# Mutating a helical minibinder against a putative pre-16S rRNA nuclease

How do you cover an oily protein surface that has charged and polar groups right beside it? Nonpolar side chains gain from being shielded from water, whereas polar groups need a new partner when their water is taken away. This site on a bacterial putative pre-16S rRNA nuclease poses that problem, mixing isoleucine, leucine and methionine with lysine, glutamine and threonine across helices, a loop and a strand.

Target sequence: MRILGLDFGDRHIGLSLSDPLGITAQPLGQYTLSGEEENKRHFAELVRRYEIKAIVVGIPLRMDGSSGTRAEKTRQFAAWLEKILHLPVHLWDERLTTQQAASIMQEQKVGWKTKKKIEHQISATLILQSYLDSRPSQDHVPQDS

Starting binder, 70 residues: QSARARRRRRRRRRRQLIKYLLDVIDREEKDMAEEEDELDEEDREENRQDQYGLRQVKRTLRQQLEALDQ

A model of the two together, with the target as the first chain:
């Protein structure tokens, strides 16, 4: 079963995807929000293509300009996803993952638009990996190898 | 024992983060190179400067990755 990880933003959403066993996350690119029907179609296609069974959405708690407004928009988006996709959608605290990505990119001299694209994809991957690491193993064999 | 385990986990997470960054940066650099001819001159110059900047980021990240393997 695969899990989709999202870094929600006002215009762009970073995407990540777990392996079929739900152990490791990998970047899956970025989606630019459009009209509601187009957004619905896009996420429905991702769910069908990858046989996604759950979604994790990072919730941007206050840090470096994050506000309660952004967290509320994220909750609304997560509720909308759950409604249209009929899949479990989990909110996941992204403050640590966002800080890690921002710290690395802050040290580098790259244009702000390009940096933002990279940061969204990394954040989505870190959010998902943090979620996967927090879950109890479902294998009958330990995962420490 | 506990402090050593924590250091190993942080080292592993740092290595993993660097690998994710290298992968995403490689894809972005390739996309920027493919888009270059479709841009006007002003945007094309910005695109080239960002490509160069991303190459420098990758060089630094590879050095950090090598340091973690020591």
């Amino acid at each position: 079963m695969r899990i989709l990880g999202l870094d929600f933003g006002d215009r762009h959403i970073g995407l990540s995807l777990s392996d079929p066993l739900g152990i490791t996350a990998q970047p899956l690119g970025q989606y630019t929000l459009s009209g509601e029907e187009e957004n619905k179609r896009h996420f429905a296609e991702l769910v069908r293509r990858y046989e996604i069974k759950a979604i994790v959405v990072g919730i941007p708690l206050r840090m470096d300009g994050s506000s309660g407004t952004r967290a509320e928009k994220t909750r609304q988006f997560a509720a909308w996803l759950e409604k249209i996709l009929h899949l479990p959608v989990h909110l996941w605290d992204e403050r640590l993952t966002t800080q890690q990505a921002a710290s690395i990119m802050q040290e580098q001299k790259v244009g702000w638009k390009t940096k933002k694209k990279i940061e969204h994809q990394i954040s989505a991957t870190l959010i998902l990996q943090s979620y996967l690491d927090s879950r109890p193993s479902q294998d009958h064999v330990p995962q420490d190898s | 024992q506990s402090a050593r385990a924590r250091r190993r986990r942080r080292r592993r997470r740092r290595r993993q983060l660097i690998k994710y960054l290298l992968d995403v940066i490689d894809r972005e650099e390739k996309d920027m190179a493919e888009e270059e001819d479709e841009l006007d001159e002003e945007d094309r110059e910005e695109n080239r400067q960002d490509q160069y900047g991303l190459r420098q980021v990758k060089r630094t990240l590879r050095q950090q990755l090598e340091a973690l393997d020591q």

All structures and effects on binding described here are computational predictions, and it would take experiments to confirm them. Each round mutates the current lead, meaning the best design so far, and is judged against it. The starting binder is the first lead.

## Round 1: Ile25Arg

Ile25, on the binder's first helix, rests against target Ile118. Replacing it with arginine is expected to hurt badly. The mutant has no reliable predicted placement, so its contacts cannot be read, but a charge is probably costly beside that nonpolar side chain. Ile25 stays.

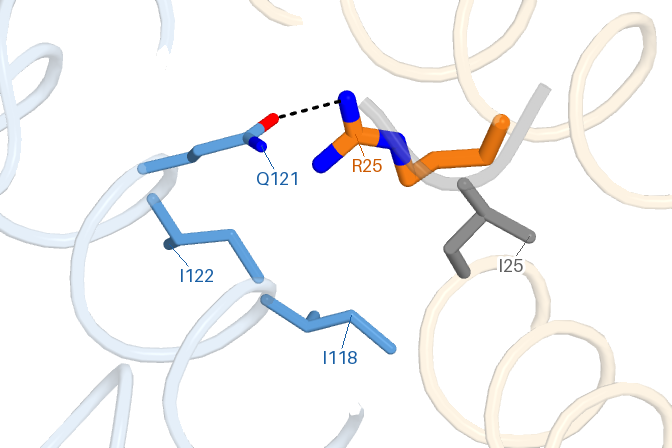
Ile25Arg is shown near target Ile118, Gln121 and Ile122, with the old side chain in gray, the new one in orange and target residues in blue. Here and below, any dashes link polar atoms that lie close in one sampled model; the description keeps to bonds found in a majority of the models.

## Round 2: Leu17Lys

Also on the first helix, Leu17 lies against target Ile104 and Leu126. The calculation disfavors lysine here, and the mutation is dropped. How this variant would sit is uncertain. Lysine has a long hydrocarbon stem, but its charged tip may be poorly accommodated by these oily neighbors.

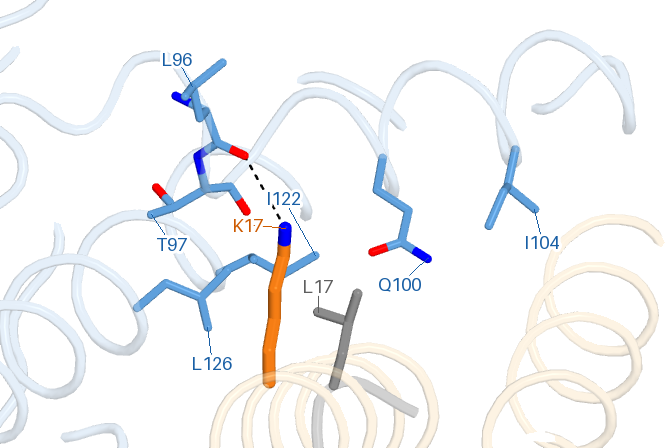
Leu17Lys is shown with target residues including Gln100, Ile104, Ile122 and Leu126.

## Round 3: Glu28Ser

Glu28, farther along the first helix, leans on target Lys117 and hydrogen bonds to target Gln121. Shortening it to serine is strongly disfavored, so the current lead is unchanged. No dependable complex emerges. Serine can form hydrogen bonds, but it probably lacks the reach to meet these partners.

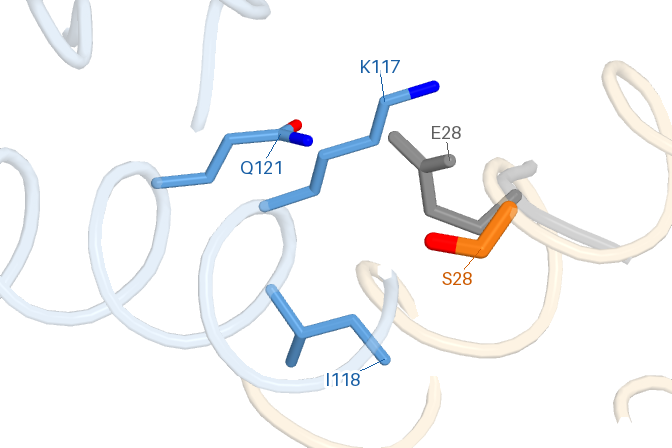
Glu28Ser is overlaid on the earlier design's pose, beside target Lys117, Ile118 and Gln121.

## Round 4: Leu54Met

On the binder's second helix, Leu54 nestles against target Val110, Thr114 and Ile118. Methionine in its place is expected to hurt a great deal, and leucine is retained. The bound arrangement is too uncertain to explain so large a penalty for so mild a swap. Leucine's branched shape may fit better than a flexible, unbranched chain.

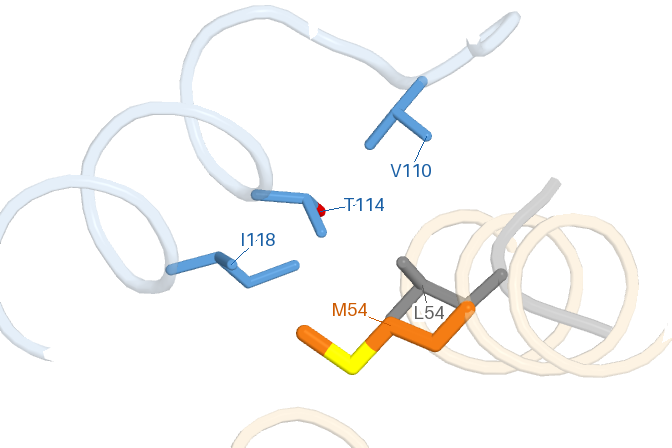
Leu54Met is shown beside target Val110, Thr114 and Ile118.

## Round 5: Glu28Leu

This mutation puts leucine where binder Glu28 meets target Lys117 and Gln121. The calculation disfavors it heavily, and Glu28 remains. The variant cannot be placed with any certainty. Leucine supplies similar bulk but no side-chain hydrogen bonding, which suggests that filling the space is not enough.

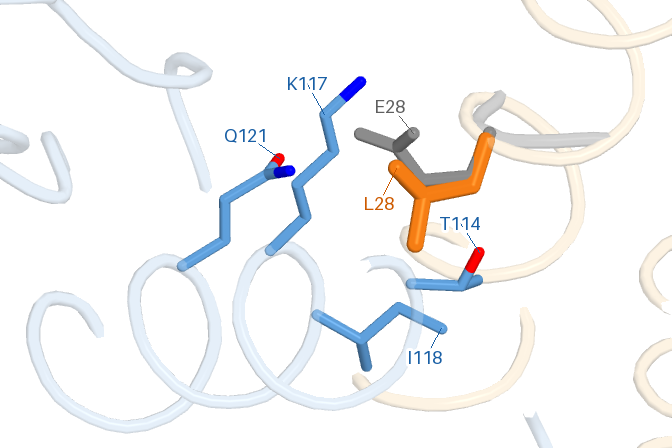
Glu28Leu is superimposed on the earlier design's pose, with target Thr114, Lys117, Ile118 and Gln121.

## Round 6: Leu21Phe

Leu21 projects from the first helix toward target Ile104 and Ile122, touching both. Phenylalanine is expected to help, and Leu21Phe becomes part of the current lead. The ring keeps the contact with target Ile122 and trades Ile104 for Ala101 and Ile118. A broader nonpolar side chain probably fills this hydrophobic patch more completely.

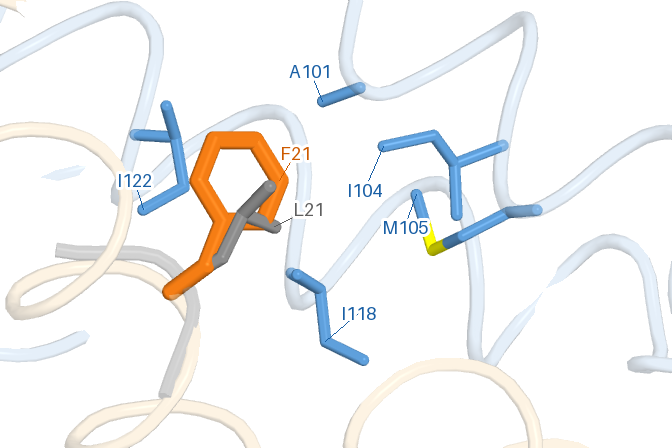
Leu21Phe is shown among target Ala101, Ile104, Met105, Ile118 and Ile122.

## Round 7: Ile25Thr

Binder Ile25, in contact with target Ile118, now becomes threonine. This is disfavored by the calculation and is not kept. Thr25 only grazes Ile118. Threonine branches like isoleucine but is shorter and more polar, so together with the arginine result it points to a need for nonpolar contact here.

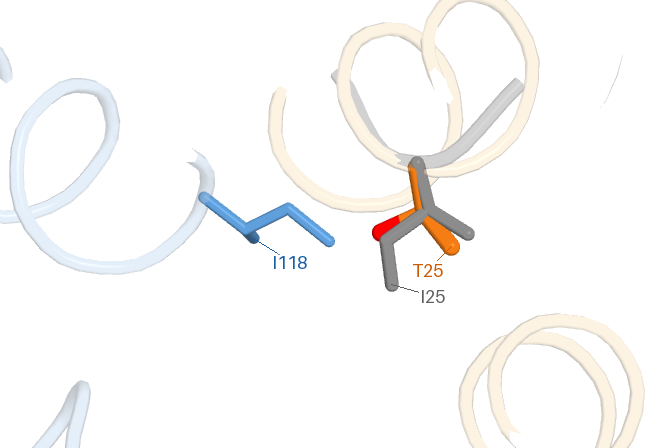
Ile25Thr is shown next to target Ile118.

## Round 8: Glu28Gln

In the current lead, Glu28 forms a salt bridge with target Lys117 while lying against it, and still hydrogen bonds to target Gln121. Converting the acid to an amide is expected to hurt, so glutamate stays. Gln28 gives up those interactions and settles against target Ile118. Since the side chains are nearly the same size, the negative charge is probably what matters.

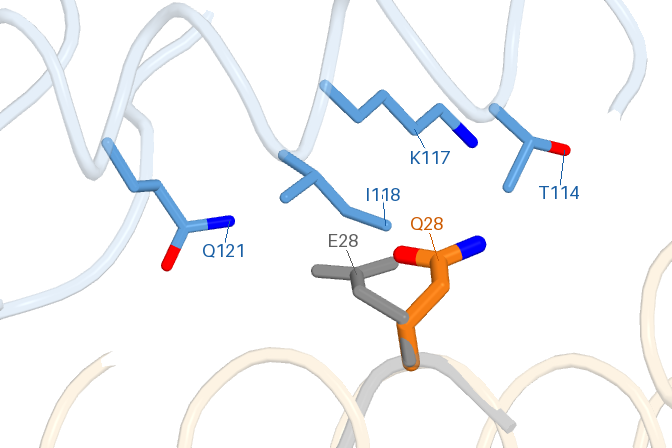
Glu28Gln is shown with target Thr114, Lys117, Ile118 and Gln121.

## Round 9: Leu61Gln

Leu61, on the second helix, touches target Ile104 in the current lead. The calculation disfavors glutamine, and the mutation is set aside. Gln61 makes only glancing contact with Ile104, and binder Glu28 loses its hydrogen bond to target Gln121. An amide is likely a poorer cover for isoleucine, and the distant loss may reflect a shift in how the binder sits.

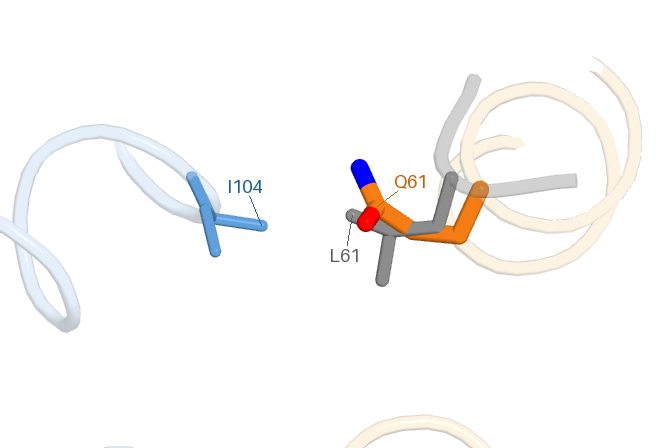
Leu61Gln is shown beside target Ile104.

## Round 10: Asp50Asn

Asp50 on the second helix touches target Val110 and hydrogen bonds to the target's Gly111 backbone and Thr114. Asparagine is expected to hurt and is not adopted. Asn50 preserves those hydrogen bonds but leans on Thr114 in place of Val110, while binder Phe21 loses contact with target Ile118. A charged carboxylate may be the stronger acceptor where the target's loop meets its helix.

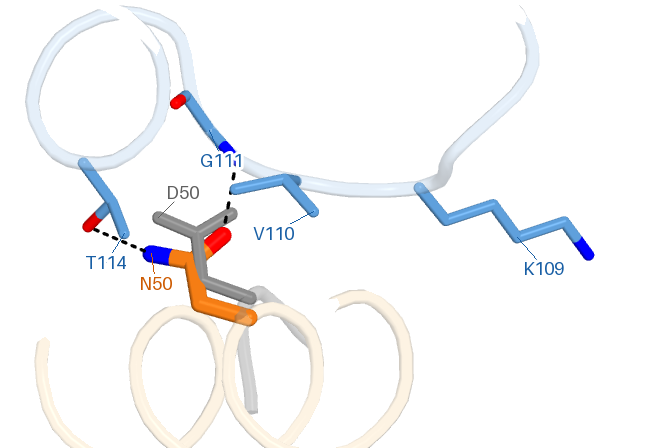
Asp50Asn is shown with target Lys109, Val110, Gly111 and Thr114.

## Round 11: Phe21Trp

Binder Phe21 sits against target Ala101, Ile118 and Ile122. Enlarging it to tryptophan is disfavored by the calculation, leaving Phe21 in place. Trp21 still meets Ala101 and Ile122 but loses Ile118, and the hydrogen bond from binder Glu28 to target Gln121 disappears. The patch seems to have a preferred size, with more room than leucine fills but too little to seat an indole well.

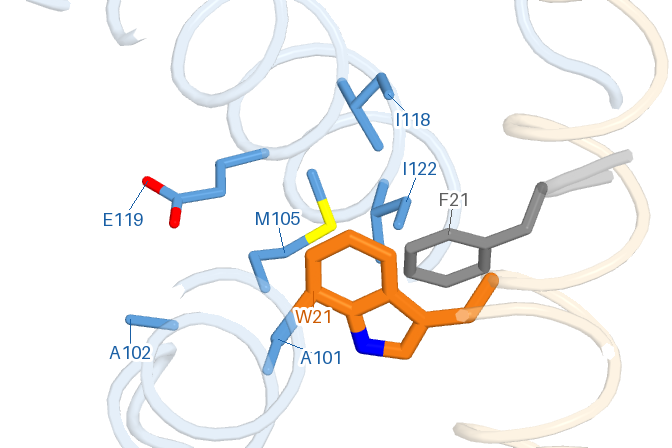
Phe21Trp is shown among target residues including Ala101, Met105, Ile118 and Ile122.

## Round 12: Leu54Arg

Arginine replaces binder Leu54, the neighbor of target Val110, Thr114 and Ile118. The mutation is expected to hurt severely and is discarded. There is no trustworthy bound structure to inspect. A long, charged side chain plausibly suits this spot poorly, and the methionine result suggests that shape matters here as well as polarity.

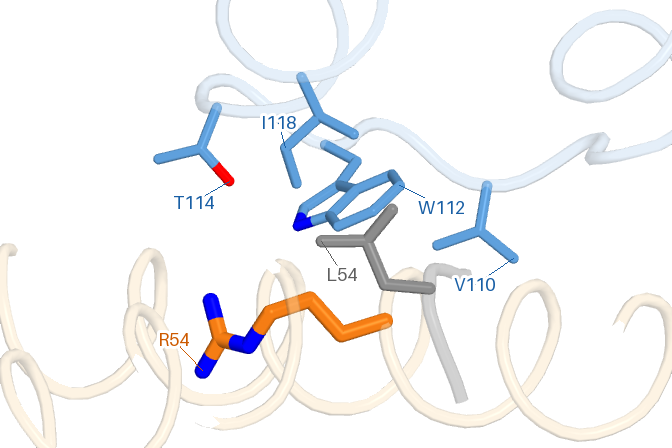
Leu54Arg is shown with target Val110, Trp112, Thr114 and Ile118.

## Round 13: Val57Phe

Val57, on the second helix, contacts target Gln108. The calculation favors phenylalanine, which joins Phe21 in the current lead. Phe57 keeps Gln108 and extends to target Ile104 and Met105, probably covering nonpolar surface beyond valine's reach. Elsewhere, binder Tyr20 regains a hydrogen bond to target Gln129 seen in the starting design, while binder Ile25 loses its contact with target Ile118.

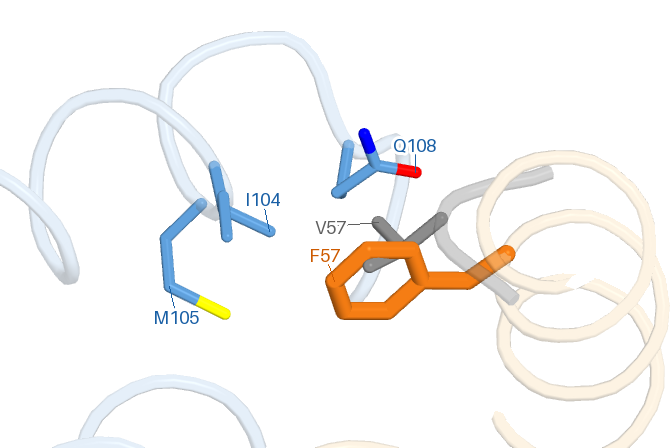
Val57Phe is shown beside target Ile104, Met105 and Gln108.

## Round 14: Tyr20Trp

Tyr20 on the first helix hydrogen bonds to the target's Ala25 backbone and Gln129, and its ring lies against target Pro27, Thr125 and Leu126. Tryptophan is expected to help and is carried forward alongside Phe21 and Phe57.

Trp20 retains the backbone hydrogen bond and the ring contacts, and now rests against Gln129 without hydrogen bonding to it. The indole likely covers more surface between the target's strand and helix while still offering a hydrogen bond donor.

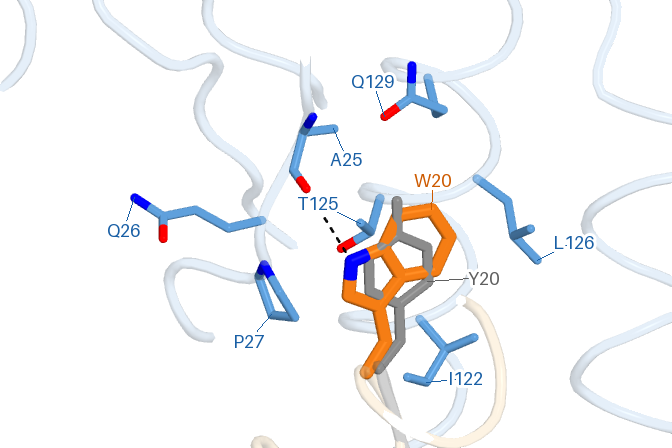
Tyr20Trp is shown with target residues including Ala25, Pro27, Thr125, Leu126 and Gln129.

## Round 15: Glu28Ile

Binder Glu28, still paired with target Lys117 and Gln121, is changed to isoleucine. The calculation disfavors this, and the current lead stands. Ile28 touches target Lys117 and Ile118 but can form neither the salt bridge nor the hydrogen bond, and binder Asp50 loses contact with target Val110. Nonpolar packing apparently does not repay the missing polar interactions.

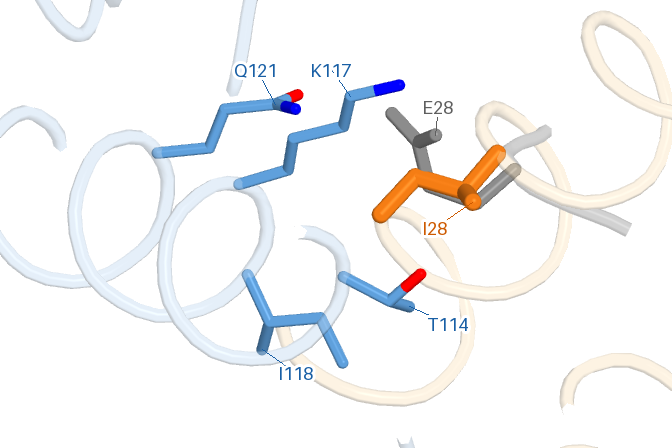
Glu28Ile is shown near target Thr114, Lys117, Ile118 and Gln121.

## Round 16: Phe21Glu

In the current lead, Phe21 is surrounded by target Ile104, Met105, Ile118 and Ile122. Putting glutamate there is expected to hurt, so the ring stays. Of those partners, Glu21 keeps only Ile122.

Other contacts rearrange. Binder Leu17 leaves target Ile104 and Leu126, binder Phe57 trades target Gln108 for Ala101, and binder Glu28 and Gln56 pick up target Ile118 and Gln108, respectively. A charge in this oily patch probably unsettles the surrounding packing.

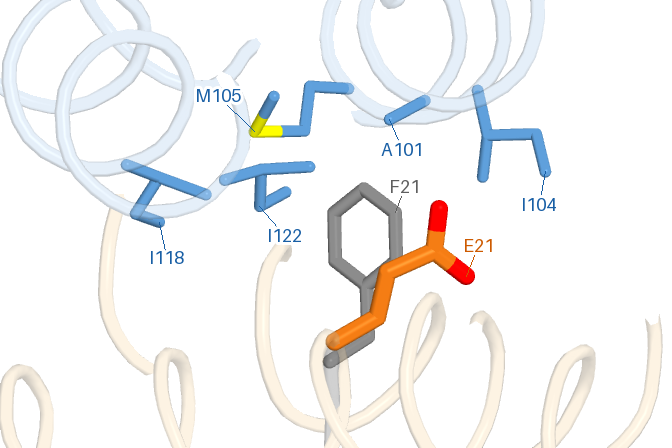
Phe21Glu is shown among target Ala101, Ile104, Met105, Ile118 and Ile122.

## Round 17: Tyr52Arg

Tyr52 lies on the second helix and has no consistent contact with the target. Arginine is expected to make little difference, and the current lead keeps its tyrosine. Arg52 finds no lasting partner on the target either, which likely explains why such a different side chain is tolerated.

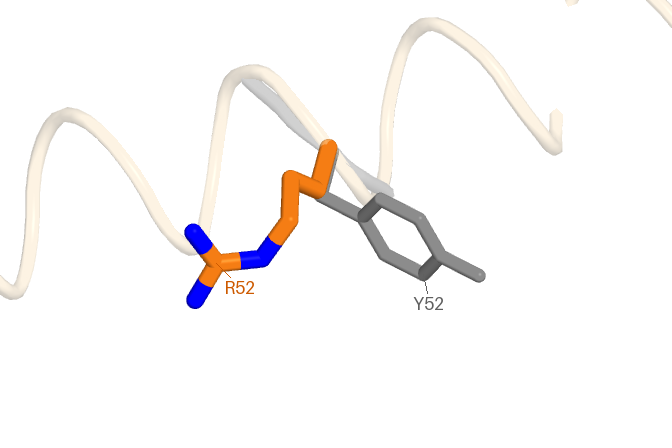
Tyr52Arg is shown with no target residue near enough to be drawn.

## The resulting design: Tyr20Trp/Leu21Phe/Val57Phe

The best design overall carries Tyr20Trp/Leu21Phe/Val57Phe, and the calculation strongly favors it over the starting binder.

Final sequence: QSARARRRRRRRRRRQLIKWFLDVIDREEKDMAEEEDELDEEDREENRQDQYGLRQFKRTLRQQLEALDQ

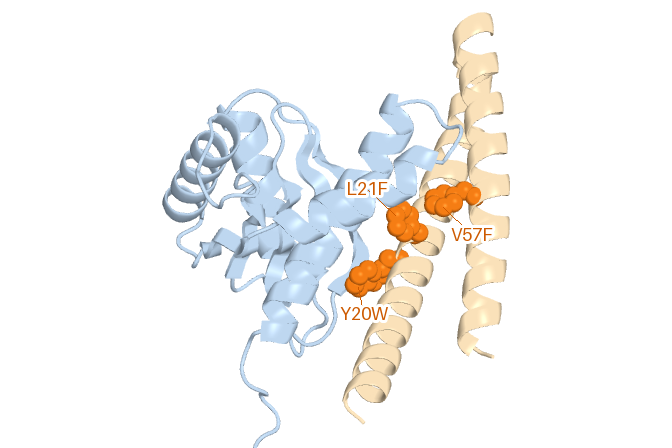
The whole final complex is shown with the target in pale blue, the binder in pale orange and the Tyr20Trp/Leu21Phe/Val57Phe side chains as orange spheres.

## What this target wants from a binder

The predictions favor well-fitted aromatic rings over the target's nonpolar surface. Phenylalanines at binder positions 21 and 57 together cover target Ile104, Met105, Ile118 and Ile122. Tryptophan at binder position 20 lies on target Pro27, Thr125 and Leu126 while hydrogen bonding to the Ala25 backbone.

Around those rings, the calculation prefers the binder's aliphatic Leu17, Ile25, Leu54 and Leu61 to the replacements tried, although Ile25 and Leu61 make no steady target contact in the final model. Binder Val24 and Met32 also sit against the target, and Arg27 hydrogen bonds to the target's Pro27 backbone, but these positions are untested.

At the polar part of the site, the predictions favor carboxylates: binder Glu28 for target Lys117 and Gln121, and binder Asp50 for the target's Gly111 backbone and Thr114. Even the matching amides are expected to hurt.

The changes to avoid, according to the calculation, are removing those acids, adding charge at binder positions 17, 21, 25 or 54, and placing polar groups at 25 or 61. Tryptophan at 21 and methionine at 54 are also disfavored, so the predicted preference is for nonpolar side chains whose size and shape match each spot.